The target was a DUF3846 domain-containing protein from Burkholderia pseudomallei.

Target sequence: MKVYLIDPYARTVSQGELAALNELDLLRSIYALLKCETIEAVRPLNSGVDIMYVDEDGLVGEQQAFFFCRLFPQVIAGRALWIGTTPDGGNCSPEMTLEYVRDHVVWNPSFDPLR

Starting binder sequence: SREKAYEILKKLASAPRKDQLKVFEENLEEIEEMREEGMAEEEFDFLVSFYLNQAVFSDDEEELERAREHAVRLYGSEEKADEIVEEYLELR

The predicted pose of the binder on its target:
């Protein structure tokens, strides 16, 4: 399935691919992409079936990069994964385009790898 | 300072959704002080843009107007605050 990785450390929204045989492998792949051990699902407005998985413990540890999505009313610490949902509670490719997601992400400038 | 901006972001990130406007508003004087002490314009813009995003997300017109007025105070410019609010309303 297609996914979008929102990386505030790199200031990028990039398309990736997940191919999981079962729910456990999918969850492990999400943890690996987000570089975290626990996730929380949040739902942006006007995004159809799409959600973001975020690091539930994003404030734990040293300095985190932040961003916000204009369609979601909370600042987010760390990486997020934009992904679609199915009616049975599973995951699928996003309904929205990569450009749609890029247009709504606002980066905190405090973590700029080029500075 | 950068450390002060980071601490405000941690407060916002950890606060319940319903308290986001309140948390920002309780720190207005500190945010003004940070700008006067030479806070990076981009960091200031991020904080105020997030605040206005929260206000646009509110269904309460009084909260949006109050947030707009605080942003005018913080920027010293009605034009900049209104531009951000109009952009974010259009995107929703």
């Amino acid at each position: 399935m297609k996914v979008y990785l929102i990386d505030p450390y790199a200031r990028t929204v990039s398309q990736g691919e997940l191919a999981a045989l079962n729910e456990l492998d999918l969850l492990r792949s999400i943890y690996a992409l987000l570089k975290c051990e626990t996730i929380e699902a949040v739902r942006p407005l006007n995004s159809g079936v799409d959600i973001m998985y975020v690091d539930e413990d994003g404030l734990v540890g040293e300095q985190q990069a932040f961003f916000f999505c204009r369609l979601f009313p909370q600042v987010i610490a760390g990486r997020a994964l934009w992904i679609g949902t199915t009616p049975d509670g599973g995951n699928c490719s996003p309904e929205m385009t990569l450009e749609y997601v890029r247009d709504h992400v606002v980066w905190n400038p405090s973590f700029d790898p080029l500075r | 300072s950068r450390e002060k901006a980071y601490e405000i972001l941690k407060k916002l990130a950890s606060a319940p959704r319903k308290d986001q406007l309140k948390v920002f508003e309780e720190n207005l004087e500190e945010i003004e002080e940070m700008r006067e002490e030479g806070m990076a314009e981009e960091e200031f813009d991020f904080l105020v843009s997030f605040y206005l995003n929260q206000a646009v997300f509110s269904d309460d017109e009084e909260e949006l107007e109050r947030a707009r007025e605080h942003a005018v105070r913080l920027y010293g410019s009605e034009e900049k605050a209104d531009e951000i609010v109009e952009e974010y309303l259009e995107l929703r």

All structures and effects on binding described here were computed predictions, not laboratory measurements.

With R2H, binding would probably have been about the same. The binder's loop residue R2 had hydrogen-bonded to the backbone of target S110, whereas histidine rested against that residue, suggesting that the bond mattered little. The starting design remained the incumbent, the best design so far.

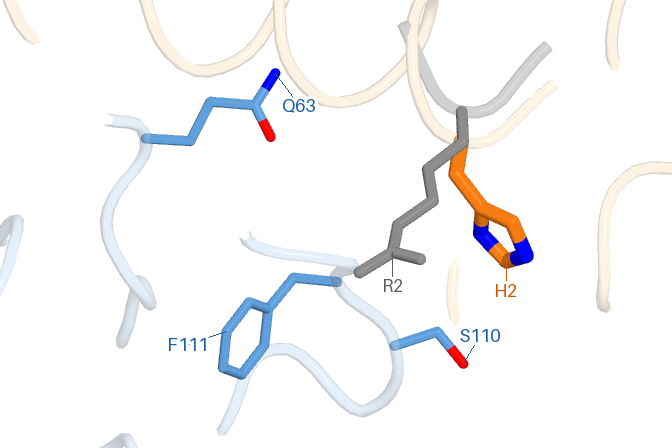
R2H is shown with the old side chain gray, the new one orange, and target Q63, S110 and F111 blue. Here and below, any dashes link polar atoms that lie close in one sampled model; the text goes by what most predictions agree on, which may be fewer bonds.

Carrying Q20L, E43Y and S49I, the binder was predicted to bind far worse than the incumbent. In helix 3, E43 had touched target P109 and hydrogen-bonded to S110, while binder Q20 and S49 only grazed the target. The variant could not be placed reliably, so no new contacts could explain the loss.

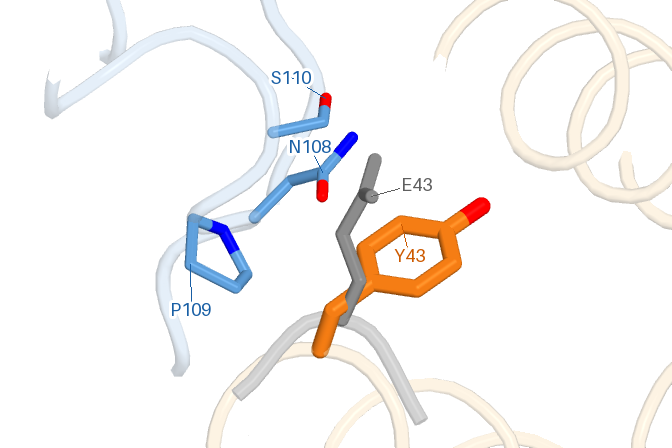
E43Y is shown with target N108, P109 and S110.

For R2G with N53I, the computed call was essentially unchanged binding, and neither mutation was kept. Glycine gave up the bond to target S110, again suggesting it was dispensable. In helix 3, isoleucine lay against target F68 and R70, as asparagine had.

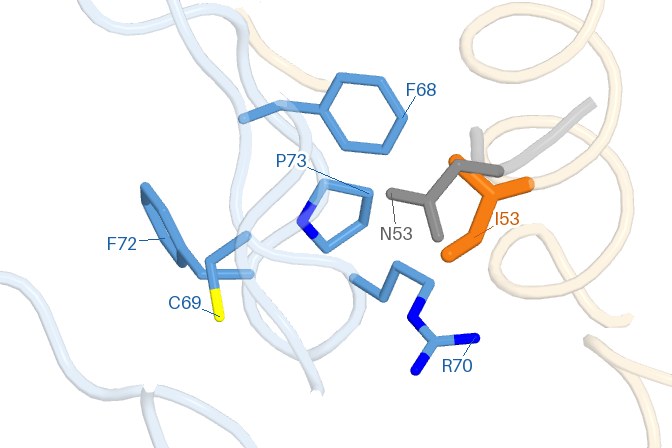
N53I is shown with target F68, C69 and R70.

Y88L against the incumbent gave a predicted advantage to the variant, which took its place. The helix 5 tyrosine had pressed against target F68 and R70, whereas leucine only brushed R70. Elsewhere, binder L12 reached target V75 and binder R17 formed a salt bridge with target E40, although some contacts with P73 were lost. The smaller side chain may have let the binder settle differently.

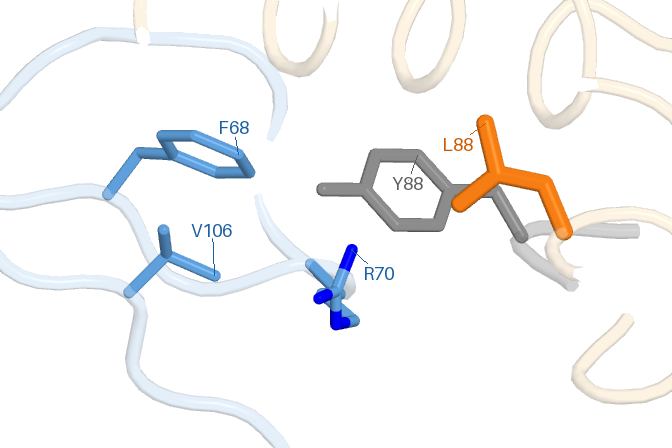
Y88L is shown with target F68, R70 and V106.

Under Q20K, modelled binding was far worse. This helix 2 position went from packing against target Q74 to hydrogen-bonding with it, but binder A15 lost its backbone bond to Q74, and the recently gained L12 contact and R17 salt bridge disappeared. The new bond may have come at the expense of the surrounding fit.

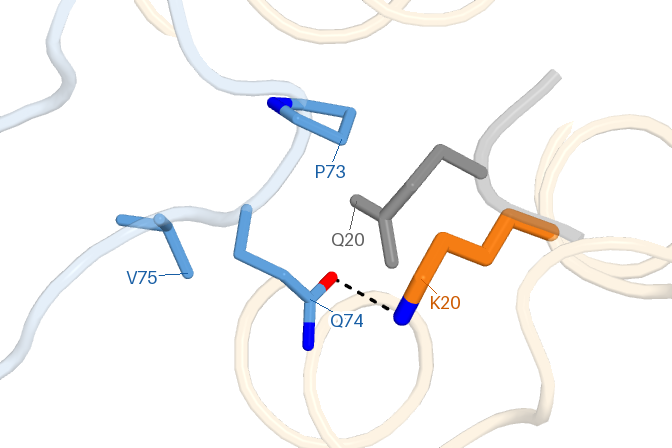
Q20K is shown with target P73, Q74 and V75.

When it came to F46Y, predicted binding got worse. In helix 3, F46 had nestled among target F67, F68 and V106 through P109, and tyrosine kept all of these but F67. Its added hydroxyl, which is costly to bury without a partner, probably suited this largely nonpolar pocket poorly.

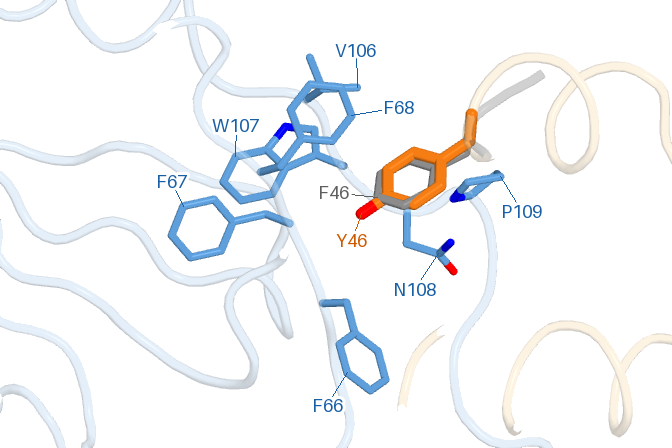
F46Y is shown with target F66 through F68 and V106 through P109.

Had L88F been adopted, binding would probably have been compromised. Leucine had only skimmed target R70, while phenylalanine packed against both F68 and R70, much like the original tyrosine. Binder L12 lost target V75, and the salt bridge to target E40 broke. Both rings thus fared worse than leucine, suggesting that bulk here cost better contacts elsewhere.

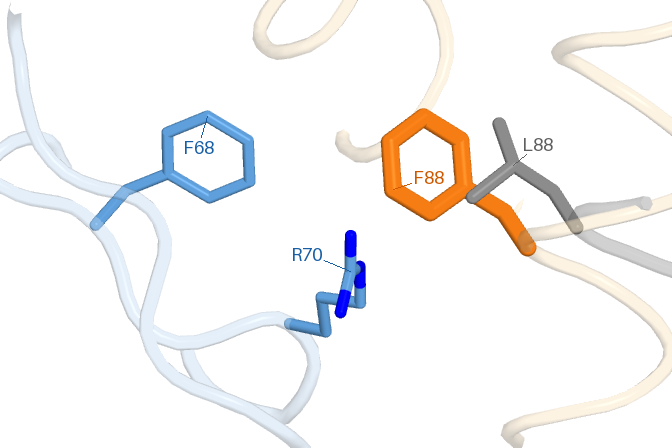
L88F is shown with target F68 and R70.

Carrying F50L, Q54K and F57P, all in helix 3, the binder was greatly impaired in predicted binding. Position 50 kept target F68 and V75 but lost Q74, position 54 added Q74 to its P73 contact, and position 57 let go of target L71. Losing two rings and introducing a helix-disrupting proline were both plausible causes.

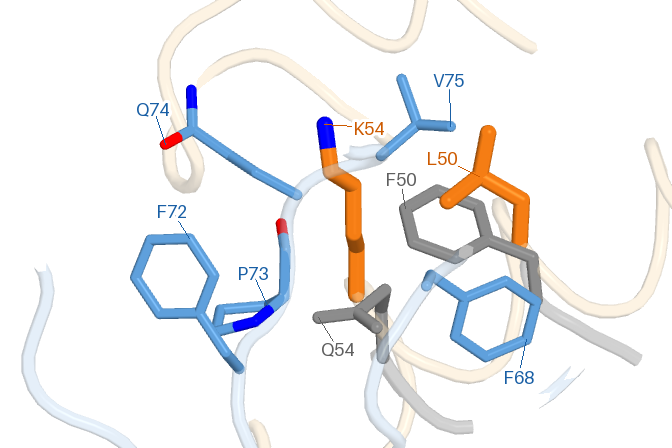
F50L and Q54K are shown with target F68 and F72 through V75.

For L9F with Q54N, the prediction was much weaker binding. In helix 1, the larger F9 kept target F66 and added N108, while binder N54 still touched target P73. Binder L12, A13 and R17 each lost an interaction, so the ring may have displaced its neighbors, though its effect was not isolated.

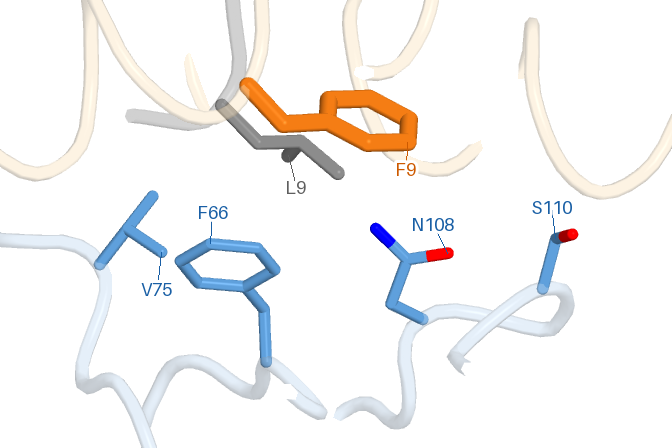
L9F is shown with target F66, V75 and N108.

A13V with N53D left a large predicted advantage to the incumbent. In helix 1, valine retained alanine's contacts with target L59, F66 and V75 but lost the backbone bond to Q74. Aspartate traded a bond to the backbone of target R70 for a salt bridge with that residue. Crowding at position 13 or the cost of partly burying a charge could have outweighed that attraction.

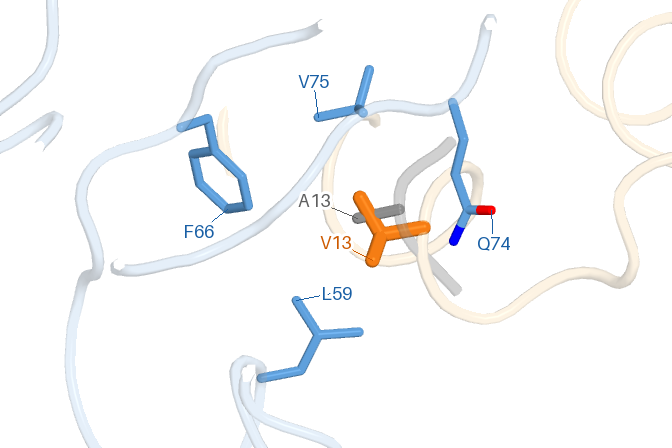
A13V is shown with target L59, F66, Q74 and V75.

Under R17H and E42V, binding was expected to be worse. In helix 2, arginine had paired with target E40 and leaned on F72 and Q74, whereas the shorter, mostly neutral histidine touched only P73. Binder position 42 kept target P109, but neighboring E43 lost its bonds to target N108 and S110. Either region could have accounted for the decline.

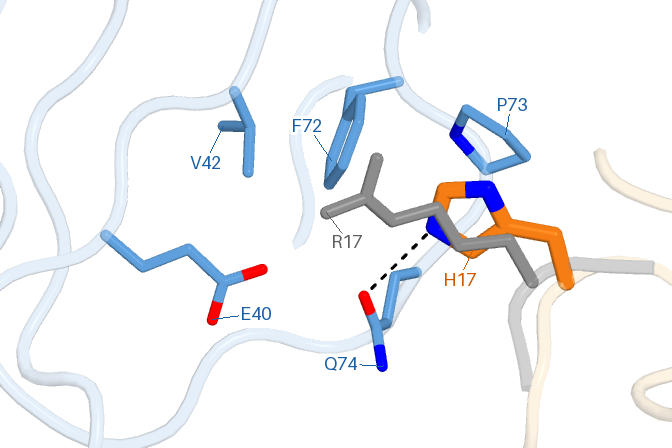
R17H is shown with target E40, F72, P73 and Q74.

As for Q54A with F57W, predicted binding got better, and this design became the incumbent. Where F57 had touched only target L71, tryptophan spread across L45, L71 and P73 and hydrogen-bonded to the backbone of R70. Its larger ring system offers an NH donor that phenylalanine lacks. Alanine largely withdrew from target P73 and perhaps made room, but neither mutation was tried alone.

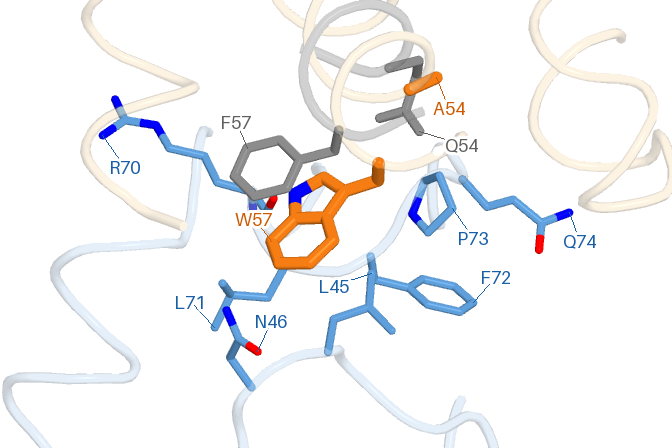
F57W and Q54A are shown with target L45, R70, L71 and P73.

With Y6P, K10R and R17V, binding would probably have improved, and all three were carried forward. In helix 1, proline gave up tyrosine's contacts with target Q64 and F66, while R10 kept target L59 and added Q64. Position 17 moved from target F72 and P73 to F72 and Q74; its salt bridge was already absent in the incumbent. These exchanges did not clearly explain the gain.

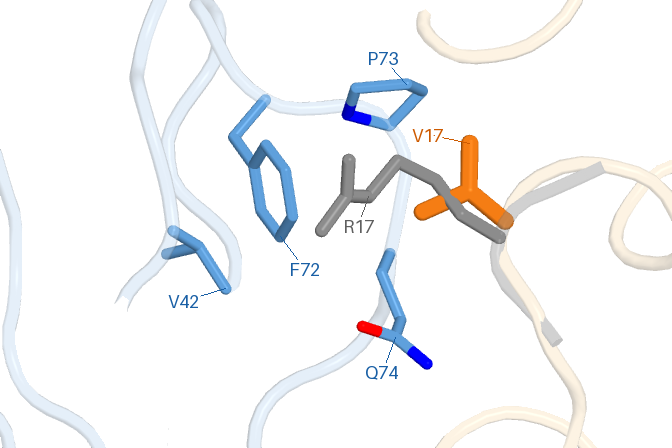
R17V is shown with target F72, P73 and Q74.

Carrying A15M and F50K, the binder was predicted to be severely impaired. The loop residue A15 had bonded through its backbone to target Q74, and binder F50 had covered target F68, P73, Q74 and V75. No trustworthy arrangement emerged for the variant. Putting a charge on that mostly hydrophobic patch was a likely cause, though methionine might have contributed.

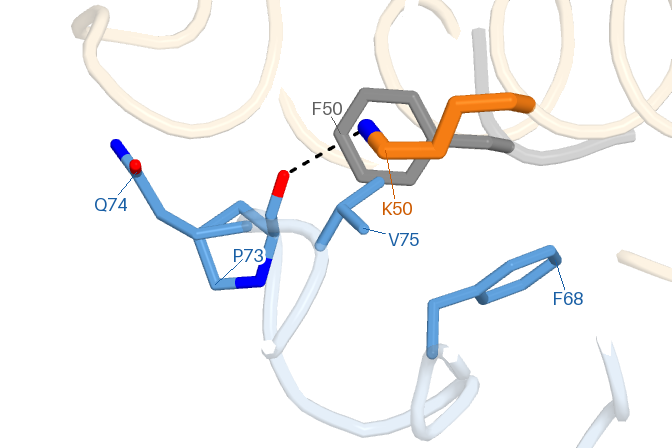
F50K is shown with target F68, P73, Q74 and V75.

For V17R with M34L, the computed verdict was little change in binding, so the incumbent stayed. Arginine touched target F72 and Q74 just as valine had, and position 34 in helix 2 made no lasting contact either way. This hinted that valine had not been essential to the earlier gain.

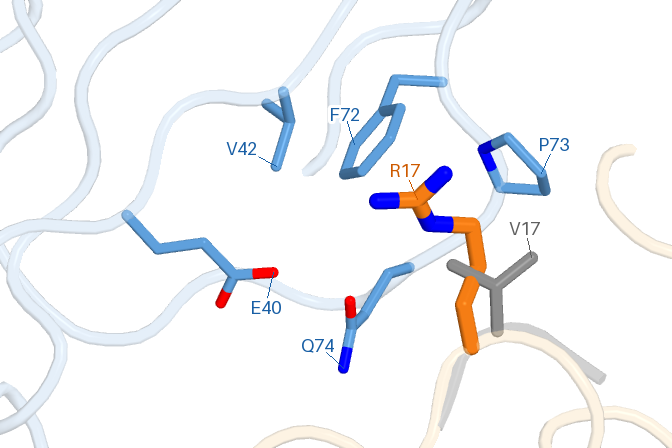
V17R is shown with target E40, F72 and Q74.

Against a design with L12F, F46L and L91E, the incumbent held a large predicted advantage. Binder position 12 lost target V75. L46 touched only target F66 and F68, abandoning F67 and V106 through P109. In helix 5, E91 lost target R70 and scarcely reached H104. Packing thinned at every mutated site, so blame could not be assigned to one.

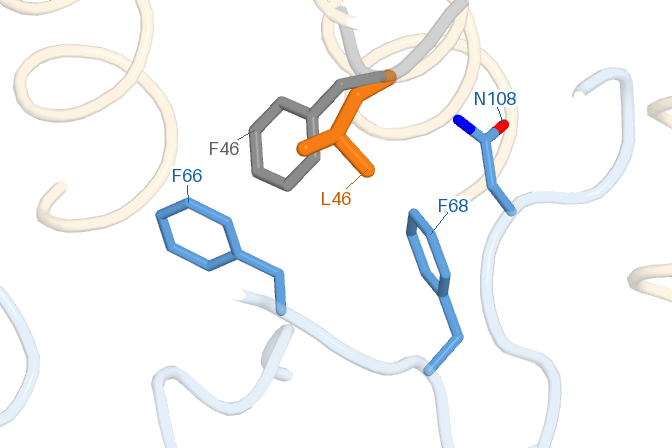
F46L is shown with target F66, F68 and N108, with the old binder laid onto the new pose.

Under A15H, V17I and F50M, modelled binding was far worse. H15 preserved the backbone bond to target Q74, and I17 added target P73. M50 kept target F68 and V75 but lost P73 and Q74, while helix 1 shed contacts with target Q64 and V75. A flexible chain may have been a poor substitute for the broad ring, although the other mutations could have shared responsibility.

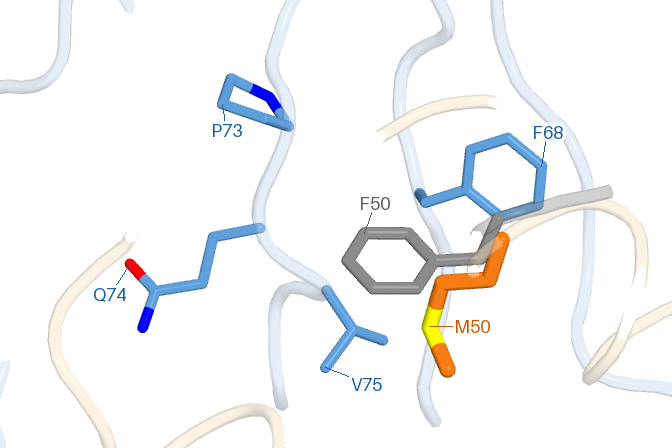
F50M is shown with target F68, P73, Q74 and V75.

When it came to E3A, L9K and F50H, predicted binding got much worse. Binder position 3 stayed clear of the target, K9 left target F66 for L59, and H50 retained only target Q74. The whole binder shifted, plausibly because two hydrophobic anchors had become polar.

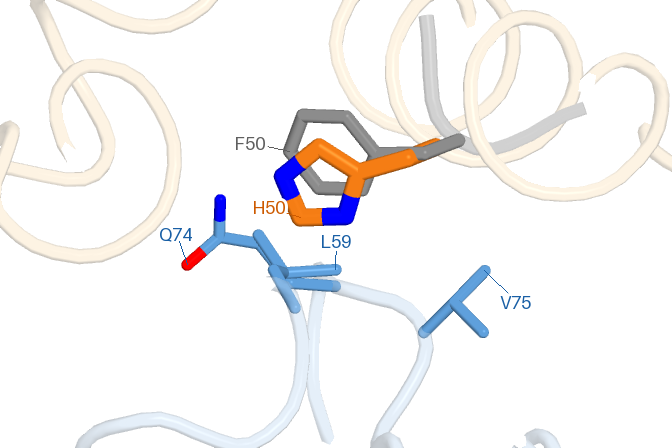
F50H is shown with target L59, Q74 and V75, with the old binder laid onto the new pose.

The best design overall carried Y6P, K10R, R17V, Q54A, F57W and Y88L. It was predicted to bind far better than the start, with a confidently modelled interface.

Final binder sequence: SREKAPEILRKLASAPVKDQLKVFEENLEEIEEMREEGMAEEEFDFLVSFYLNAAVWSDDEEELERAREHAVRLYGSEEKADEIVEELLELR

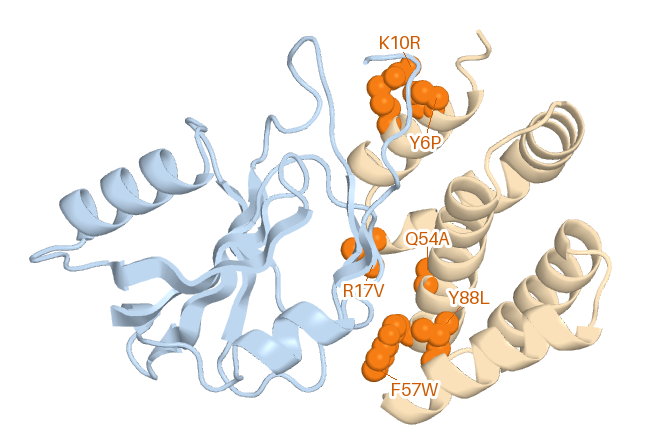
The final complex is shown with the target pale blue, the binder pale orange, and side chains that differ from the start as orange spheres.

The predictions favored an aromatic face on binder helix 3: phenylalanine at 46 against target F67, F68 and V106 through P109, phenylalanine at 50 over target F68 and P73 through V75, and tryptophan at 57, accompanied by alanine at 54, against target L45, L71 and P73. Beside this face, modest nonpolar side chains at binder L9, L12 and A13 covered target L59, F66 and V75, while the binder's A15 backbone and neutral Q20 met target Q74. Leucines at binder 88 and 91 lay against target R70. Binder positions 2 and 17 allowed some variety, and 53 accepted isoleucine.

Single mutations argued against tyrosine at 46, lysine at 20 and an aromatic ring at 88. Combined mutations argued, less directly, against replacing F50, enlarging the nonpolar residues of helix 1, or putting charges on hydrophobic contacts. An added hydrogen bond or salt bridge did not ensure better predicted binding, particularly when contacts elsewhere were lost with it.